Redesigning a minibinder for a Nostoc peptidoglycan-binding domain protein

The target is a peptidoglycan-binding domain-containing protein from Nostoc sp.

Target sequence, possibly a single domain of the protein: MSVLSYTNAQFRSILNGLGLRNQGSNEPNFPISSDEGNLDTDRSSVIDFQAYFGLATDGIVGPQTQAKAQQQMYVIQYELDLVIKPEPRIRPQNSPFYGLQTAEAIAQFRRFYGFEPDGNVKNDRIADLSVRLKLDELTPNARAMAEAMPV

Starting minibinder sequence: MDYDELKKLVDEIFEKIKSLEDIFEVIKKYKKSDEIAYILDEVKYRYGEKDIELLKKVLEFLKKYENDNPNVKTQIQSFENVIKFLEKEKKQ

Structure prediction before any mutation:
Amino acid sequence: MSVLSYTNAQFRSILNGLGLRNQGSNEPNFPISSDEGNLDTDRSSVIDFQAYFGLATDGIVGPQTQAKAQQQMYVIQYELDLVIKPEPRIRPQNSPFYGLQTAEAIAQFRRFYGFEPDGNVKNDRIADLSVRLKLDELTPNARAMAEAMPV
Amino acid sequence: MDYDELKKLVDEIFEKIKSLEDIFEVIKKYKKSDEIAYILDEVKYRYGEKDIELLKKVLEFLKKYENDNPNVKTQIQSFENVIKFLEKEKKQ
Repeated sequence: MSVLSYTNAQFRSILNGLGLRNQGSNEPNFPISSDEGNLDTDRSSVIDFQAYFGLATDGIVGPQTQAKAQQQMYVIQYELDLVIKPEPRIRPQNSPFYGLQTAEAIAQFRRFYGFEPDGNVKNDRIADLSVRLKLDELTPNARAMAEAMPV
Repeated sequence: MDYDELKKLVDEIFEKIKSLEDIFEVIKKYKKSDEIAYILDEVKYRYGEKDIELLKKVLEFLKKYENDNPNVKTQIQSFENVIKFLEKEKKQ
């Protein structure tokens, strides 16, 4: 499976969906990001992404950073499919983006596992760190299997 | 458009699709839009495992618009990956 060449808008949507967008943008058009041309306003978020996933922290969305983003979309979608078996099902091969199917499945997961204890629904489609850690906990071998899959 | 508006748009589009030609007409209409990224995800989502030949025909059609929209270019790559994966599964 070949590494994708994400647009800046697509990569920004992935950062937002994973809860890694430090600039506090709750884009009103999530998962569609506005086309602002570049990622300079998200540079600290790109660095945090790179640091979290063990990449060089140069703030540049190059092939290695894009490949890591693609891999992590594969992981989260695989875990969602195992845990909640969403209807319709998410197949990681079909959706390499943080798109409508992933966002809906995360909202379902968050509701089912009580990630909105204070009734704050603004992040109901965001797979932040606590959500991602819970998915890993519920599927103890799934990340390793998904990350070992050929790109 | 916001998430709810996008989901409604995509659902309405796919409610009306009855043939491959309908998919081609939708692609022509949205080829310069941001929404095309999510529309093409939905094609793979709804039809991918059931009809690999449909995906191949959509891929060939998409190549006409590769230069119209970076989202189309990325989705061409994604369709190629999906088709390769599905063909490998069939061979077992």

Every structure and binding outcome here is computed rather than measured.

Round 1 makes A37S and Y45F in the binder's third helix. Ala37 has no steady contact with the target, while Tyr45 rests against target Pro88 and Gln101 and hydrogen-bonds to the Pro88 backbone. The variant is predicted to perform better than the starting design, so it becomes the incumbent, the design on which further edits are made. Ser37 hydrogen-bonds to target Gln10, and Phe45 keeps the Gln101 contact but leaves Pro88. Elsewhere, binder Asn81 gains a hydrogen bond to target Ser2, while binder Leu6 and Tyr38 lose touch with target Ile32. Serine's hydroxyl may be worth more than the one tyrosine gives up, but neither edit is tested alone.

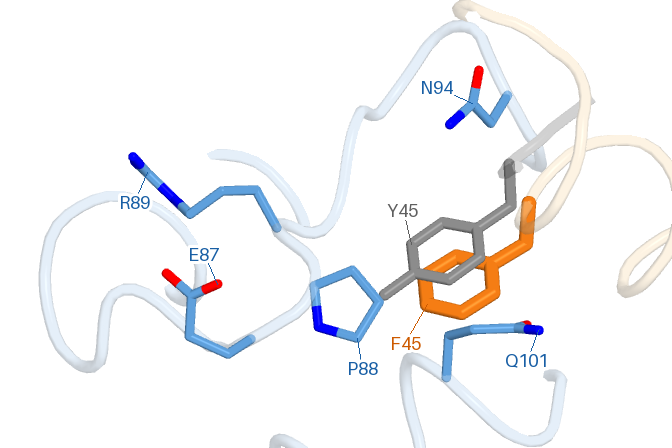
Y45F near target Pro88 and Gln101, with the old side chain in gray, the new one in orange and target residues in blue. Only one of the repeated predictions is pictured each time, with dashes for its possible hydrogen bonds; the discussion ignores those that don't recur across predictions.

Round 2 tries K7L and F45T. Binder Lys7 lies against target Glu104, and Phe45 against target Gln101. The computed verdict is strongly detrimental, and the variant cannot be placed reliably on the target. Leucine removes a positive charge beside an acid, and threonine lacks the reach of an aromatic ring, so either could be responsible.

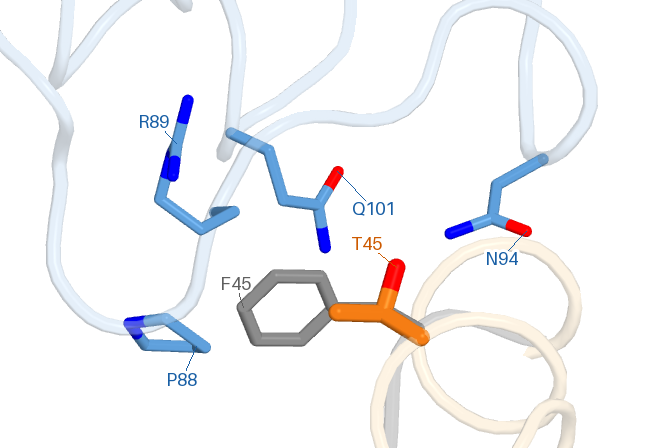
F45T overlaid on the incumbent's pose, near target Pro88, Asn94 and Gln101.

Round 3 combines D34S and E49F. Binder Asp34 touches target Ile32, and Glu49 forms a salt bridge with target Arg91. The pair is expected to make the binder far inferior to the incumbent. No dependable binding arrangement emerges. Both edits remove negative charge from helix 3, and phenylalanine may be a poor match for the polar surroundings of position 49.

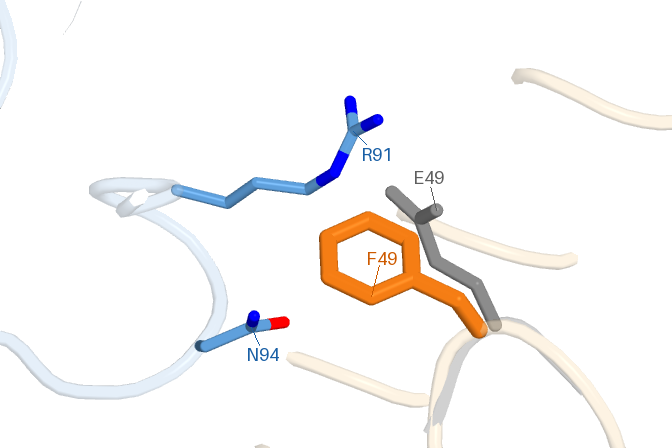
E49F overlaid on the incumbent's pose, beside target Arg91 and Asn94.

Round 4 makes Y3Q and P70N. Binder Tyr3 nestles against target Leu100, Ala103 and Arg125, whereas Pro70 only grazes target Thr7. According to the structural model, the edits sharply decrease binding, leaving the binder's position uncertain. Glutamine probably cannot cover that largely nonpolar patch as a ring does, though losing a rigid proline could also alter helix 5.

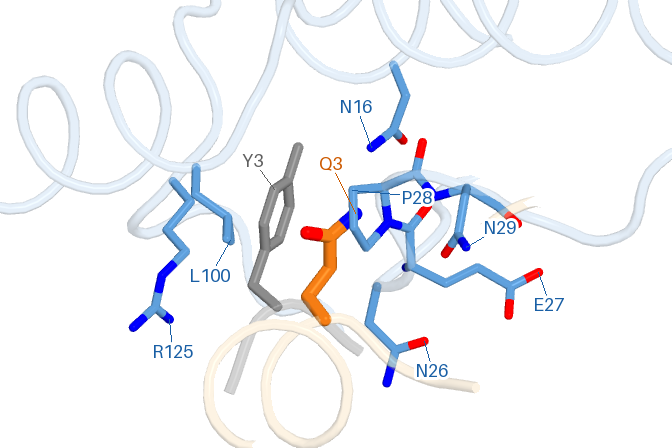
Y3Q superimposed on the incumbent's pose, with target residues including Pro28, Leu100 and Arg125.

Round 5 brings D41L and N71D. Binder Asp41 hydrogen-bonds to target Ser95, and Asn71 both touches and hydrogen-bonds to target Thr7. The variant is predicted to perform far worse than the incumbent, with no trustworthy complex to inspect. Disrupted hydrogen bonding is a plausible cause: leucine's side chain cannot take part, and aspartate can accept a bond but lacks asparagine's ability to donate one.

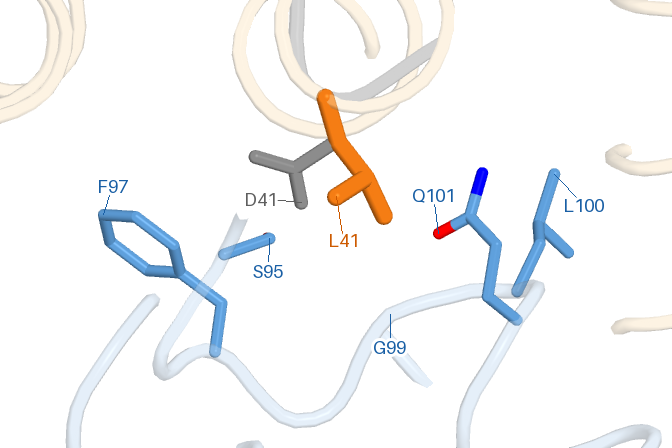
D41L overlaid on the incumbent's pose, near target Ser95, Phe97 and Gln101.

Round 6 pairs M1I with E49M. The binder's Met1 brushes target Asn29, and Glu49 has its salt bridge to target Arg91. The modelled effect is severely detrimental, and the binding geometry is unresolved. Methionine is about as long as glutamate but uncharged. Together with round 3, this suggests that position 49 dislikes hydrophobic replacements, although a second edit clouds both results.

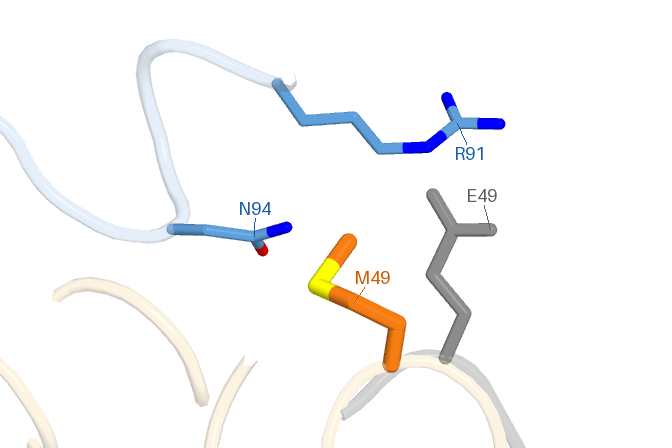
E49M superimposed on the incumbent's pose, beside target Arg91 and Asn94.

Round 7 tests Y3F and F85E. Binder Tyr3 sits against target Leu100, Ala103 and Arg125, and Phe85 against target Gln93. In predicted binding, the variant is on par with the incumbent, which stays in place. Phe3 keeps tyrosine's partners and adds target Phe30 and Glu104, while Glu85 only skims target Tyr74 and Arg91. Binder Tyr38 picks up target Leu100, and binder Ser78 loses target Leu4. Unless the edits offset each other, both the hydroxyl at position 3 and the ring at position 85 look dispensable.

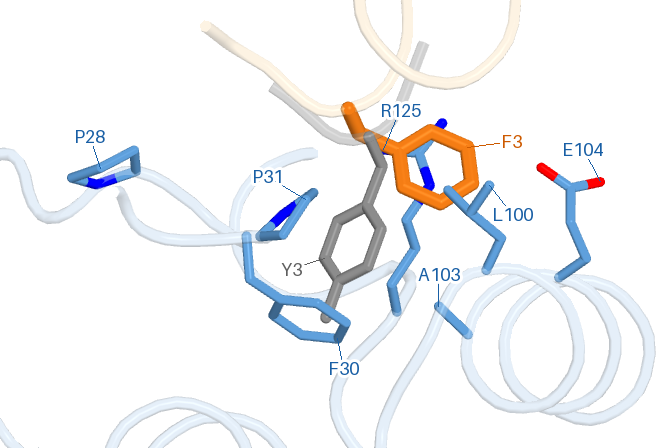
Y3F among target Phe30, Leu100, Ala103, Glu104 and Arg125.

Round 8 edits neighbors with Y3V and D4W. Binder Tyr3 covers the patch around target Leu100, and Asp4 makes a salt bridge with target Arg125. In the model, binding decreases steeply and no credible placement is found. Valine is probably too short to stand in for the ring, and tryptophan puts bulk where a complementary charge was.

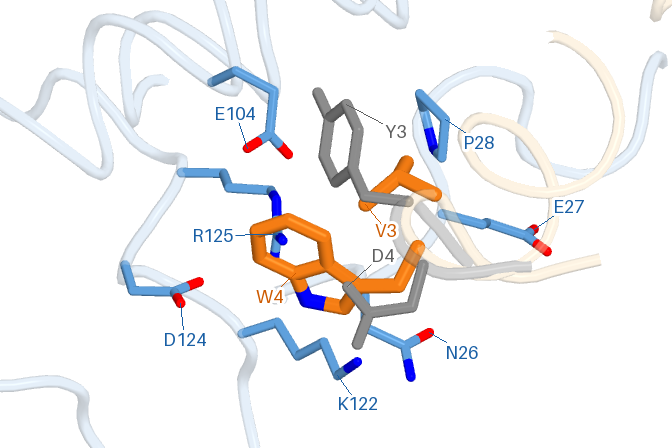
Y3V and D4W overlaid on the incumbent's pose, with target residues including Pro28, Glu104 and Arg125.

Round 9 makes D41Y and Q77E. Binder Asp41 hydrogen-bonds to target Ser95, while Gln77 lies along target Leu4 and hydrogen-bonds to the backbone of target Ser5. The variant is expected to perform much worse than the incumbent, and its contacts are too uncertain to read. Tyrosine may crowd a site suited to a small polar residue. Glutamate keeps glutamine's shape but adds charge and loses the side-chain donor, which could also matter.

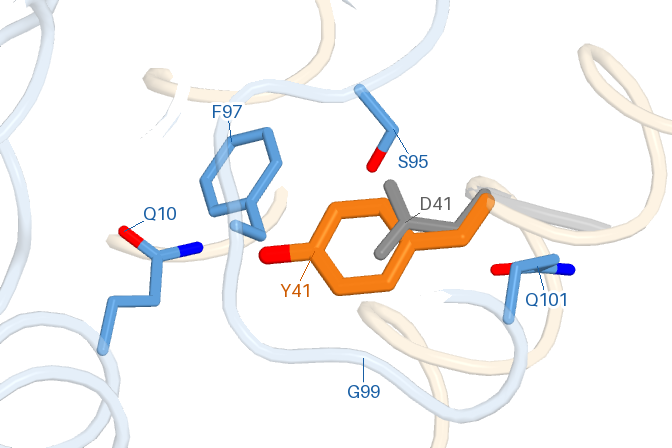
D41Y superimposed on the incumbent's pose, near target Gln10, Ser95 and Phe97.

Round 10 tries L6Y and Q77H. Binder Leu6 meets target Leu100, and Gln77 engages target Leu4 and the Ser5 backbone. The computed verdict is heavily detrimental, without a well-defined complex. Both edits put a rigid ring in place of a more adaptable side chain, which may spoil the fit between the leucines or the geometry of the backbone hydrogen bond.

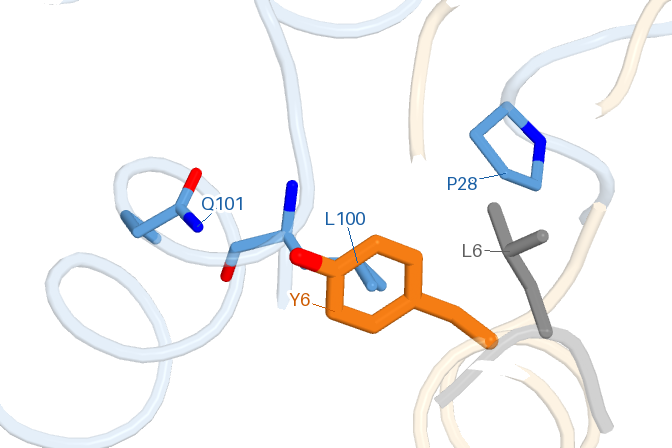
L6Y overlaid on the incumbent's pose, near target Pro28, Leu100 and Gln101.

Round 11 introduces R46Y and I76V. Neither Arg46 nor Ile76 of the binder is in steady contact with the target. The pair is predicted to make the binder superior to the incumbent, and both edits carry forward. Tyr46 makes only glancing contact with target Gln101, and Val76 has no lasting target partner, so the contacts do not explain the gain.

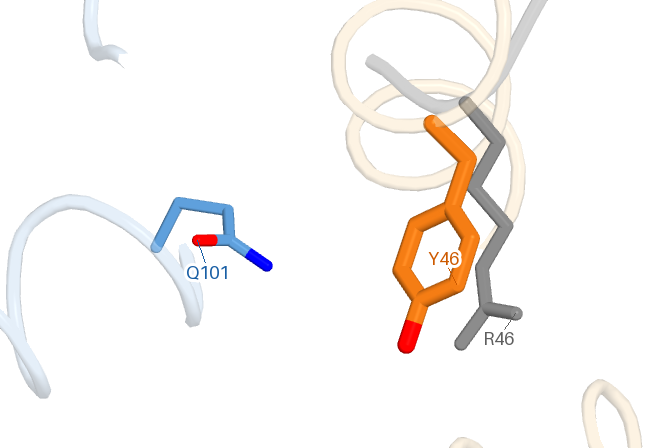
R46Y beside target Gln101.

Round 12 makes K28E and K31F in the binder's second helix, where neither lysine has a regular partner on the target. According to the model, the edits increase binding, and this variant becomes the incumbent. Glu28 and Phe31 also stay out of the interface. An indirect effect through the binder's fold or its lower net charge is possible, but the contacts offer no explanation.

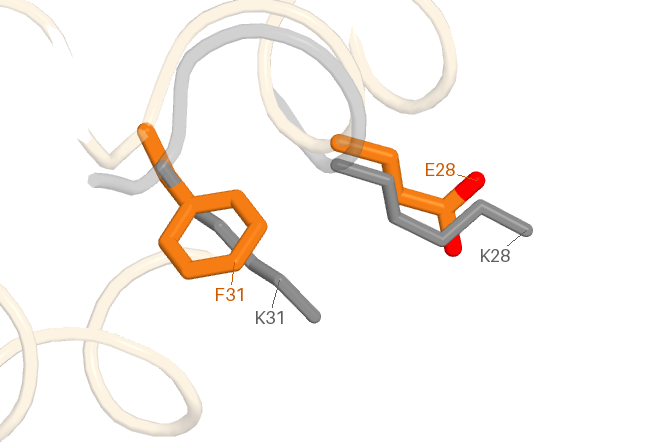
K28E and K31F, with no target residue close enough to be drawn.

Round 13 combines D4K and E49D. Binder Asp4 has its salt bridge to target Arg125, while Glu49 in this incumbent rests against target Pro92. The variant is predicted to perform far worse. Lys4 holds no steady target contact, and Asp49 forms a salt bridge with target Arg91. Binder Glu42 loses its hydrogen bond to the backbone of target Gln101, and binder Thr74 loses contact with target Tyr6. Reversing the charge opposite Arg125 is the likeliest cause, though shortening residue 49 may contribute. A bridge to Arg91 is evidently not enough to compensate.

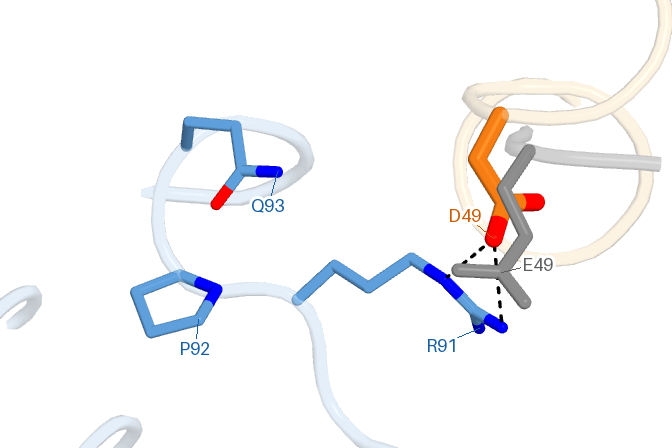
E49D beside target Arg91, Pro92 and Gln93.

Round 14 tests D34N and K44E. Binder Asp34 now touches target Ser33 and Ser34, and Lys44 hydrogen-bonds to target Ser95. The modelled verdict is detrimental, so the incumbent stays. Asn34 only grazes Ser34, and Glu44 lies against target Asn94 and Ser95 without the hydrogen bond. Other contacts shift both ways: binder Gln77 gains a hydrogen bond to target Ser5, for example, while binder Glu42 loses its bond to target Gln101. A looser hold on these serine-containing target loops may account for the decline.

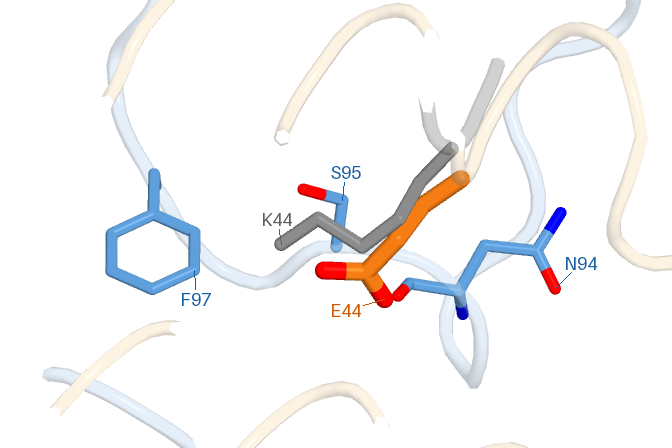
K44E near target Asn94, Ser95 and Phe97.

Round 15 pairs Y3F with Q75E. Binder Tyr3 now touches target Phe30, Leu100, Ala103, Glu104 and Arg125, with a hydrogen bond to Glu104, and Gln75 leans on target Phe97. In predicted binding, the variant is far inferior to the incumbent. Phe3 keeps the same neighbors without the hydrogen bond, while Glu75 loses steady contact with the target. Among other shifts, binder Thr74 also leaves Phe97, although binder Tyr38 reaches it. Since Y3F appears tolerated in round 7, suspicion falls on placing a charge against the nonpolar Phe97 ring. However, Tyr3 has no hydrogen bond to lose in that earlier round, so Y3F may share the blame.

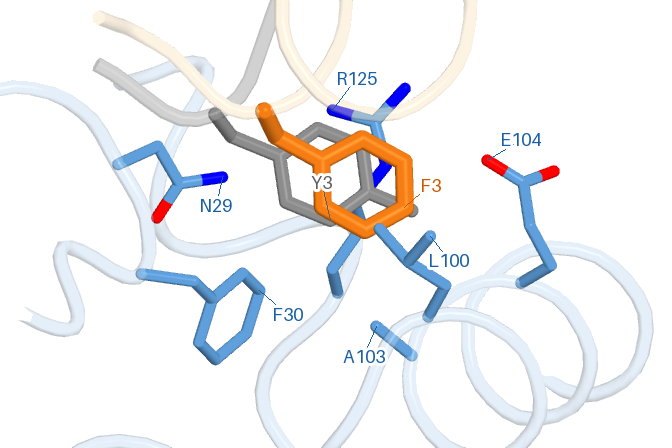
Y3F with target Asn29, Phe30, Leu100, Ala103, Glu104 and Arg125.

Round 16 makes Y3W and E42I. Binder Tyr3 occupies the same patch, while Glu42 touches target Leu100 and hydrogen-bonds to the backbone of target Gln101. The model shows a large decrease in binding and gives no reliable arrangement. Tryptophan may be too big for the tyrosine site, and isoleucine's side chain cannot replace glutamate's hydrogen bond.

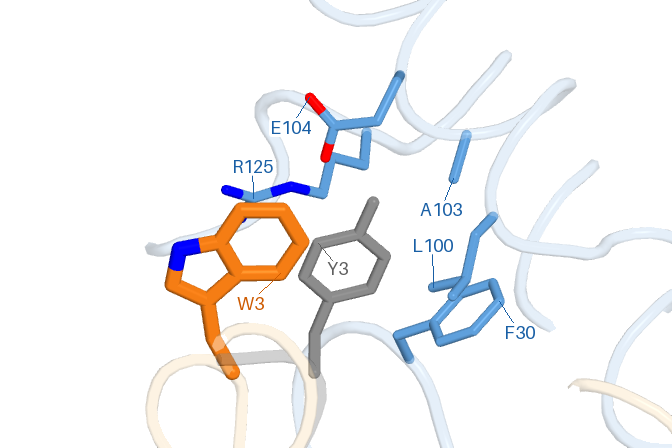
Y3W overlaid on the incumbent's pose, among target Phe30, Leu100, Glu104 and Arg125.

The best design overall is the one from round 12, carrying K28E, K31F, A37S, Y45F, R46Y and I76V. It is predicted to bind far better than the starting design, and its interface is modelled with confidence.

Final sequence: MDYDELKKLVDEIFEKIKSLEDIFEVIEKYFKSDEISYILDEVKFYYGEKDIELLKKVLEFLKKYENDNPNVKTQVQSFENVIKFLEKEKKQ

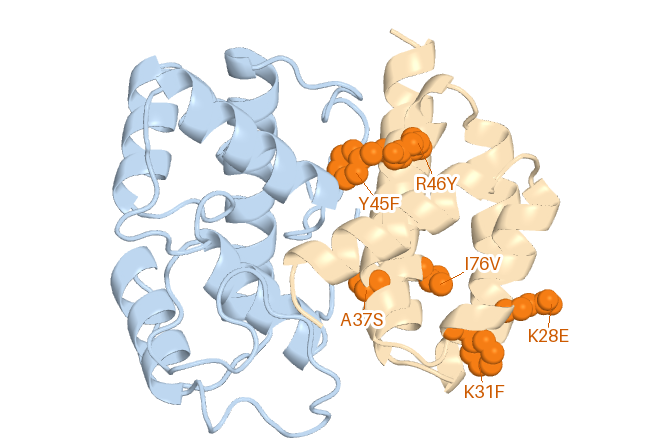
The whole final complex, with the target in pale blue, the binder in pale orange and side chains that differ from the start as orange spheres.

Because every edit comes paired with another, preferences at single positions remain inferences. On binder helix 1, the predictions favor a tyrosine-sized ring at position 3 for the patch around target Leu100, with Leu6 alongside it. They also favor complementary charges, with binder Asp4 facing target Arg125 and binder Lys7 facing target Glu104.

On helix 3, they favor an aromatic ring at position 45 and polar side chains that can hydrogen-bond: Ser37 to target Gln10, Asp41 and Lys44 to target Ser95, and Glu42 to the backbone of target Gln101. Binder Asp34 and Glu49 are best retained. On helix 5, they favor neutral polar residues, with Asn71, Thr74 and Gln77 following the target's N-terminal stretch and Gln75 lying against target Phe97.

The predictions argue against turning those amides into acids, replacing interface acids with hydrophobic residues, reversing interface charges, or changing the size of the ring at position 3. They favor keeping this contact network intact and exploring positions at or beyond its edge.